# Mutating a nanobody against a ribonuclease P p14-like protein

This site asks a binder to accommodate charge and hydrophobic surface side by side. The target, ribonuclease P protein subunit p14-like from Centruroides (possibly a single domain of it), presents strands that mix basic K62, R64, R69 and R73 with Y17, L61, Y63 and F71. Nearby, acidic D107 leads into a helix bearing L108, T109 and S112.

Target sequence: MEFLEEASPYKDKEFCYLDVFLEFDRNYENEIDENHFKCIVVQALQQMFGIVGSAIDIDVLKYREEDRRAFLRCPGKKVEKVRIALTIFSSYENVNCCFRINKVTPDLTSLSKNT

Starting nanobody: QVQLQESGGGLVAAGGSLRLSCAASGNVGEIVSAGWYRQAPGKERELVASISLEGVTNYADSVKGRFTISRDNAKNTVYLAMASLKPEDTAVYYCAALDLDTIEFGMDLLTDYDYWGQGTQVTVSS

Modelled complex:
Amino acid sequence: MEFLEEASPYKDKEFCYLDVFLEFDRNYENEIDENHFKCIVVQALQQMFGIVGSAIDIDVLKYREEDRRAFLRCPGKKVEKVRIALTIFSSYENVNCCFRINKVTPDLTSLSKNT
Amino acid sequence: QVQLQESGGGLVAAGGSLRLSCAASGNVGEIVSAGWYRQAPGKERELVASISLEGVTNYADSVKGRFTISRDNAKNTVYLAMASLKPEDTAVYYCAALDLDTIEFGMDLLTDYDYWGQGTQVTVSS
Repeated sequence: MEFLEEASPYKDKEFCYLDVFLEFDRNYENEIDENHFKCIVVQALQQMFGIVGSAIDIDVLKYREEDRRAFLRCPGKKVEKVRIALTIFSSYENVNCCFRINKVTPDLTSLSKNT
Repeated sequence: QVQLQESGGGLVAAGGSLRLSCAASGNVGEIVSAGWYRQAPGKERELVASISLEGVTNYADSVKGRFTISRDNAKNTVYLAMASLKPEDTAVYYCAALDLDTIEFGMDLLTDYDYWGQGTQVTVSS
């Protein structure tokens, strides 16, 4: 159950940061605001890991609705669970989708290097 | 809003040391990055040192090995320890910081600062 926390390359870091996009394989016409985006991330975690996944503390530090891009923060020991749940998430409201994970880093300022 | 207040400047002989402090107050969230800049008379403002939330530092070549930036997150304070001071270090030193609540996509999160202090004079006599 906790083997992903022991395998995390950032288990000794308080936080880890992710730069991610939510993409759909066709036009998805509904708006996804920041709170809605966070709910989708939590849904991905819950689908993969149940209540343990949905309890992971996720912060949306910045969100851009136009391309559904976000900077996320999670506990460093939880980052592998987050990465796996986002990678496997493939459908939302019967539309095929995926999270594209652009960068994962323990240093927030490193996100600006991946414009 | 966040206010930055520098202290620790003054007059010192060449070869001496000073320690600058920059205290952040007001509606402070989390300081993503902070830095020290300096401006000598007739010169452009230049980056001296920067530090990230996670403690990653960067220094201008002219101060490497002599200056050390550090931070105390519990006190929302950033420090610049200056040793082996030279007359060419004479300048007004400014503290700057980027708060997490104001980050934007496309920003250089290490050097694009939202808040600036009023400056503190450092004068190094020969």

All structures and binding outcomes here are computed, not measured in the lab. Numbering is sequential along each chain, and residues belong to the binder unless marked as the target's. Each round mutates the parent sequence, meaning the best design so far.

## Round 1: L53V, L109Y, L110I

After these mutations, the binder is predicted to hold the target far more loosely than the parent does. In the parent's CDR3, L109 rests against target L108, T109 and S112, while L53 and L110 only graze the surface. The variant has no reliable pose. Tyrosine may be too bulky at 109, though its effect is not isolated.

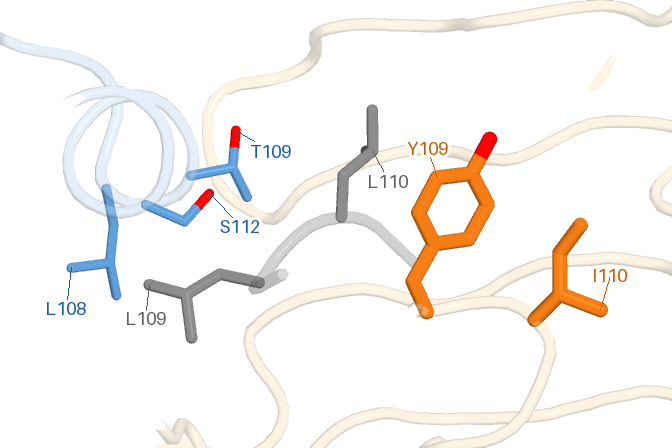
L109Y and L110I overlaid on the parent's pose near target L108, T109 and S112, with old side chains gray, new ones orange and target residues blue. Here and below, any dashes link polar atoms that lie close in one sampled model; the description keeps to bonds found in a majority of the models.

## Round 2: I103Q, E104Q

This variant is expected to bind much less strongly. Both parent residues engage target K62, I103 through packing and a backbone hydrogen bond, E104 through a salt bridge. Two glutamines remove hydrophobic surface and charge together, which may explain why no convincing pose emerges.

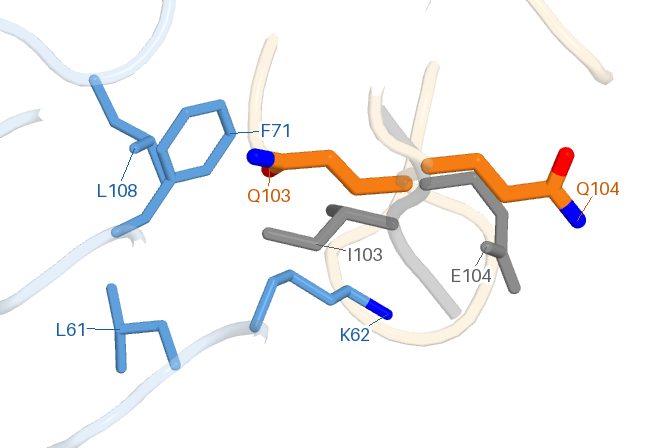
I103Q and E104Q beside target L61, K62, F71 and L108.

## Round 3: V32I, S52R, E104D

These mutations leave the binder with a weaker predicted grip. I32 still touches target L108, and D104 still pairs with target K62. Where S52 made slight contact, R52 adds a salt bridge to target D107 and a hydrogen bond to target T109. However, E54 loses its interactions with target Y17 and D107, and I103 stops packing against target K62. The long arginine may gain contacts at the expense of its neighbor.

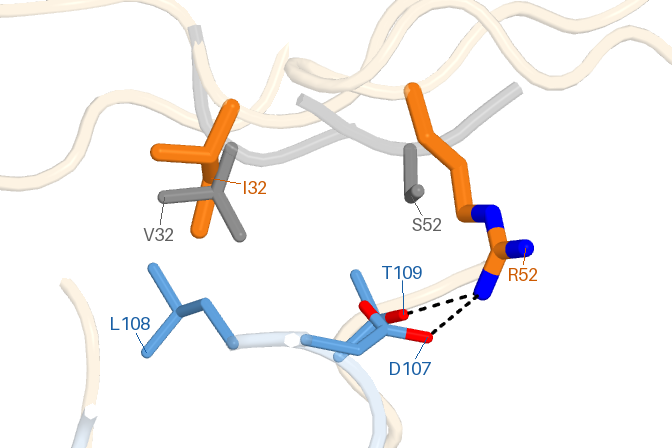
S52R and V32I near target D107, L108 and T109.

## Round 4: E104I, F105H, D108N

This combination sharply weakens predicted binding. The parent's F105 nestles among target K62, Y63, R64, R69, A70 and F71, whereas D108 only brushes target S112. The variant's placement is uncertain. Plausibly, the smaller, more polar histidine suits that patch poorly, but isoleucine also removes the charge that pairs with target K62.

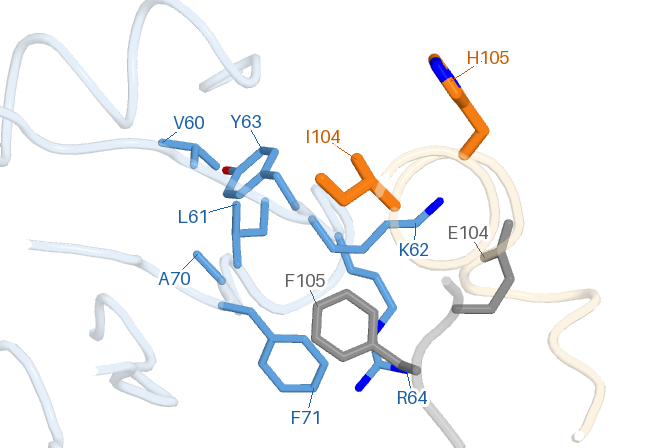
F105H and E104I overlaid on the parent's pose along target V60 to R64, A70 and F71.

## Round 5: V32I, F105E, L109T

With these in place, computed binding falls steeply, and no dependable pose remains. Glutamate might seem suited to target R64 and R69, but it cannot cover nonpolar surface as a phenyl ring does. Threonine also shortens the side chain facing the target helix, so two packing sites change alongside the milder V32I.

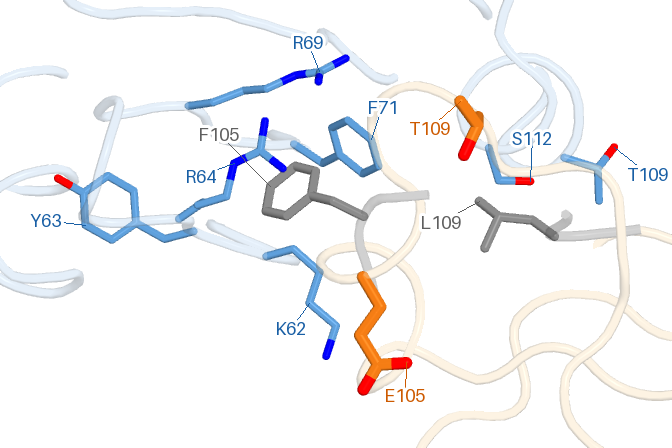
F105E and L109T with target K62, Y63, R64, R69, F71, T109 and S112.

## Round 6: D108T, L110Y

After this pair, the binder is predicted to hold on more loosely. Position 108 still skims target S112, and the light touch at 110 shifts from target T109 to K113. E54 even gains packing against target Y17. These contacts do not explain the decline.

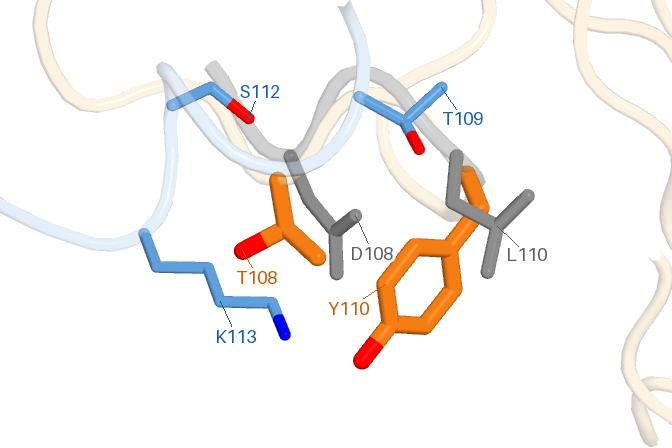
L110Y and D108T near target T109, S112 and K113.

## Round 7: S52A, L109E

This variant is expected to bind far less strongly. S52 has only marginal contact to lose, making L109E the likelier cause: it puts a charge where leucine meets target L108. With no reliable pose for the variant, that remains an inference.

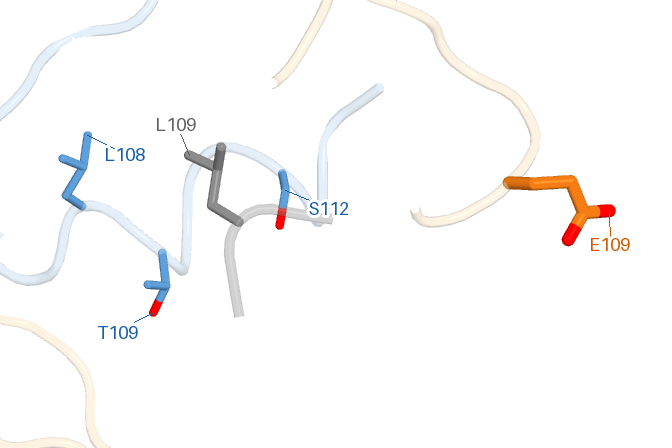
L109E overlaid on the parent's pose beside target L108, T109 and S112.

## Round 8: E54D, D101S

These mutations leave the binder with a tighter predicted grip, and the variant becomes the parent sequence. In CDR2, D54 keeps the hydrogen bond to target Y17, now packs against it too, and adds a hydrogen bond to the backbone of target L108. V56 also settles against target D107, although D54 remains near that like charge. Position 101 makes no lasting contact either way. The gain may come from a better-seated CDR2, but the mutations are not separated.

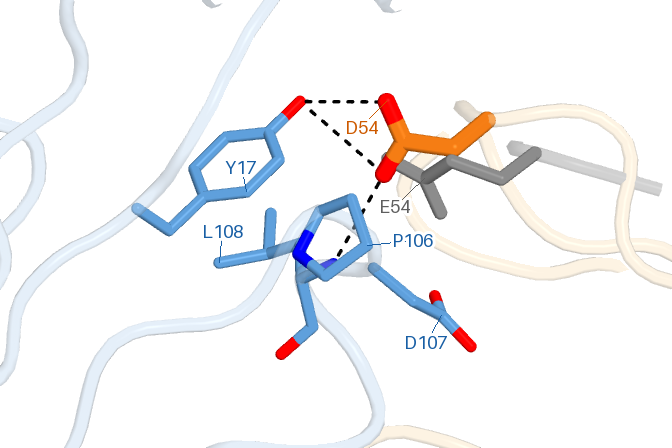
E54D among target Y17, P106, D107 and L108.

## Round 9: G29S, S33N

This CDR1 pair improves predicted binding and is carried forward. S33 scarcely reaches target T109, while the longer N33 packs against it. Position 29 has no persistent contact before or after, though replacing glycine could steady the loop. Either might contribute.

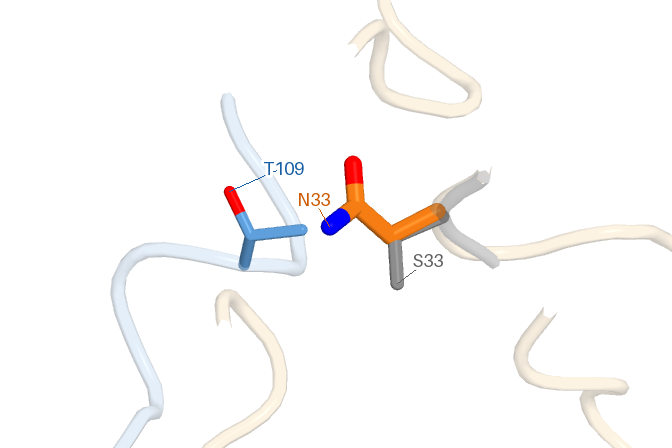
S33N beside target T109.

## Round 10: D54E, E104T

With these in place, computed binding falls. E54 keeps all the contacts of D54, so those added in round 8 do not require aspartate. T104 loses the salt bridge to target K62 and gains nothing in return, making it the more likely cause.

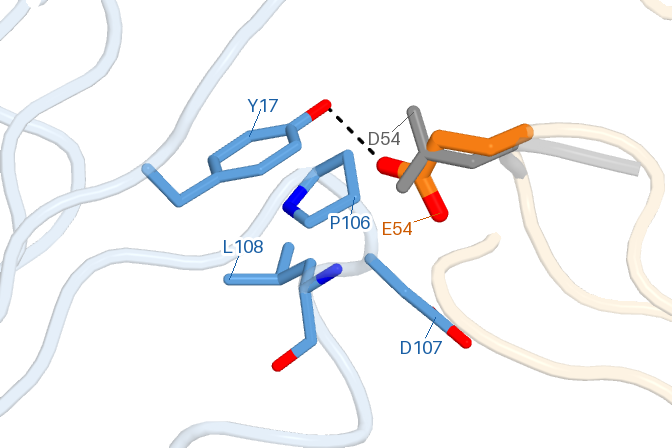
D54E among target Y17, P106, D107 and L108.

## Round 11: V32T, F105V

After these mutations, the binder is predicted to hold on far more loosely, with no settled pose. Threonine brings a hydroxyl to where V32 meets target L108. Valine keeps position 105 hydrophobic but is probably too small to span the patch that phenylalanine covers.

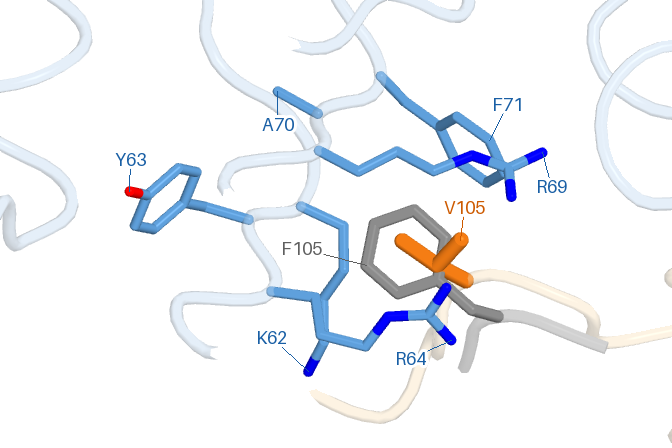
F105V with target K62, Y63, R64, R69, A70 and F71.

## Round 12: L53I, L110A, Y113F

This variant is expected to bind more strongly and becomes the parent sequence. L53 only grazes target Y17 and R73, whereas I53 packs against target L108, apparently a better hydrophobic match. A110 gives up the packing that L110 now has on target T109, and position 113 has no stable contact in either form. I53 offers the clearest explanation, though it is not tried alone.

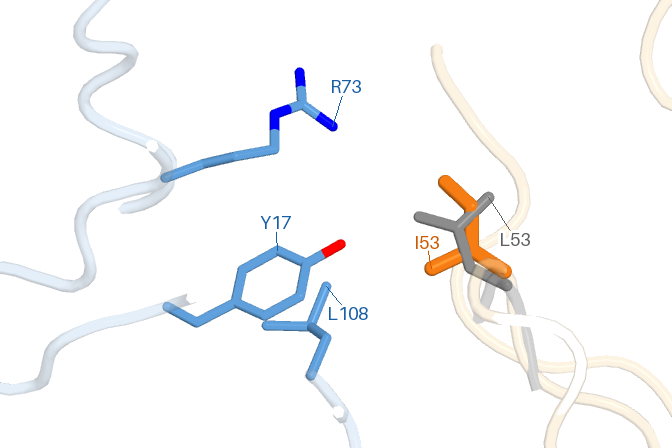
L53I with target Y17, R73 and L108.

## Round 13: E30T, F105Q

These mutations leave the binder with a much weaker predicted grip. T30 loses the salt bridge to target R73. Q105 still touches target R64, R69 and F71 and hydrogen-bonds to the R69 backbone, but no longer packs on target K62, Y63 or A70. Although I103 gains contact with target F71, E104 loses its salt bridge and L109 slips off target L108. This suggests that the phenyl ring helps position the rest of CDR3.

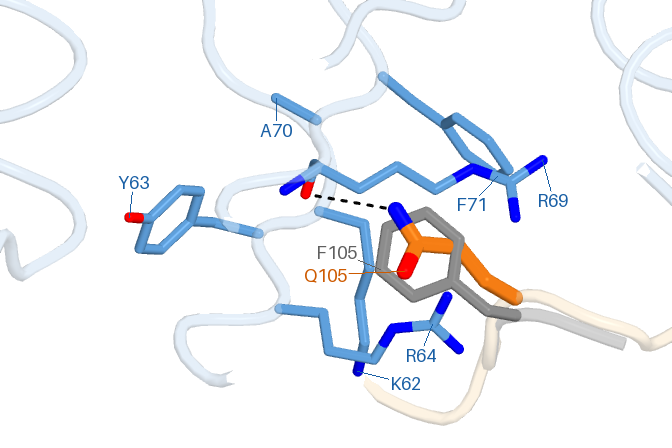
F105Q with target K62, Y63, R64, R69, A70 and F71.

## Round 14: S52P, A110N

This pair greatly weakens predicted binding. Both positions go from glancing to closer contact with target T109, P52 by packing and N110 by hydrogen bonds. Meanwhile D54 moves away from target D107 and loses its bond to the target L108 backbone, and V56 also leaves target D107. Proline may distort CDR2 enough to outweigh the additions.

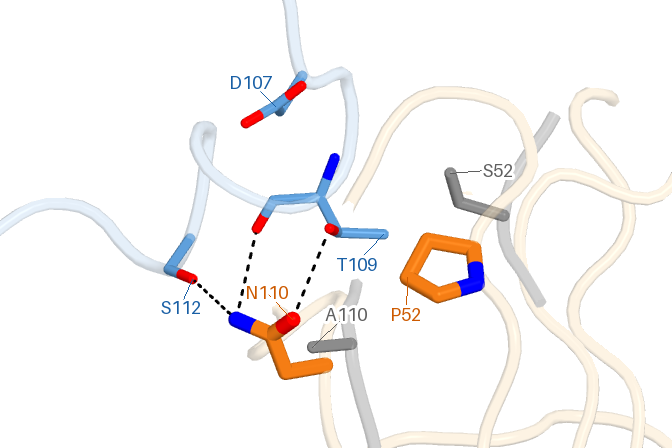
A110N and S52P near target D107, T109 and S112.

## Round 15: D108S, L109N

With these in place, computed binding drops sharply, and the pose becomes uncertain. D108 is peripheral, so suspicion falls on the polar asparagine replacing leucine against the target helix. Tyrosine, threonine and glutamate at 109 accompany similar losses, suggesting that both shape and hydrophobicity matter.

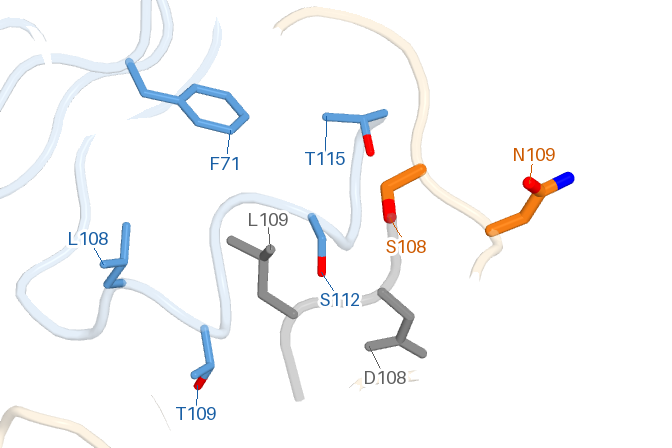
L109N and D108S overlaid on the parent's pose near target F71, L108, T109, S112 and T115.

## Round 16: I53L, I103L, M107S

After these mutations, the binder is predicted to hold on far more loosely and has no trustworthy pose. In the parent, I53 packs on target L108, I103 on target K62, and M107 just reaches target S112. Leucine at 53 is tolerated in earlier parents, so reversion alone seems insufficient. Isoleucine's branching at 103 may matter, or methionine may support the loop.

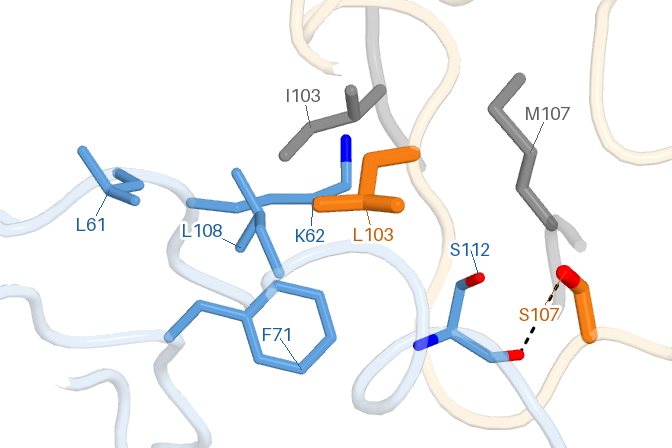
I103L and M107S near target L61, K62, F71, L108 and S112.

## The design with G29S, S33N, L53I, E54D, D101S, L110A and Y113F

The round 12 variant is the best overall, with a confidently modelled interface and much stronger predicted binding than the starting nanobody.

Final sequence: QVQLQESGGGLVAAGGSLRLSCAASGNVSEIVNAGWYRQAPGKERELVASISIDGVTNYADSVKGRFTISRDNAKNTVYLAMASLKPEDTAVYYCAALDLSTIEFGMDLATDFDYWGQGTQVTVSS

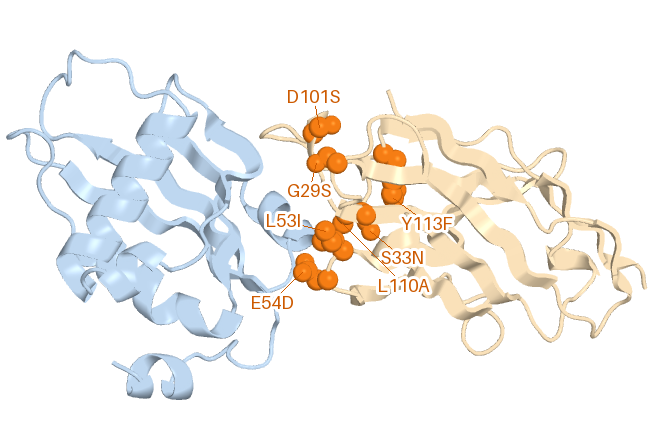
The final complex, with the target pale blue, the binder pale orange and side chains that differ from the start as orange spheres.

## What this target wants

The predictions favor a CDR3 with phenylalanine at 105 against the target strands and leucine at 109 against the target helix. Every variant replacing either fares far worse, although each carries other mutations too. Beside them, L100 covers target L61, while I103 and an acidic residue at 104 engage target K62.

In CDR1 and CDR2, they favor branched hydrophobic V32 and I53 against target L108, N33 against target T109, and E30 paired with target R73. Position 54 suits a carboxylate that hydrogen-bonds to target Y17 and the L108 backbone, with V56 resting on target D107.

They disfavor polar or smaller replacements at 105 and 109, tyrosine at 109, and loss of the charge at 104. More tentatively, they favor keeping serine at 52 and a small residue at 110, since new contacts from these positions coincide with lost CDR2 interactions and weaker predicted binding.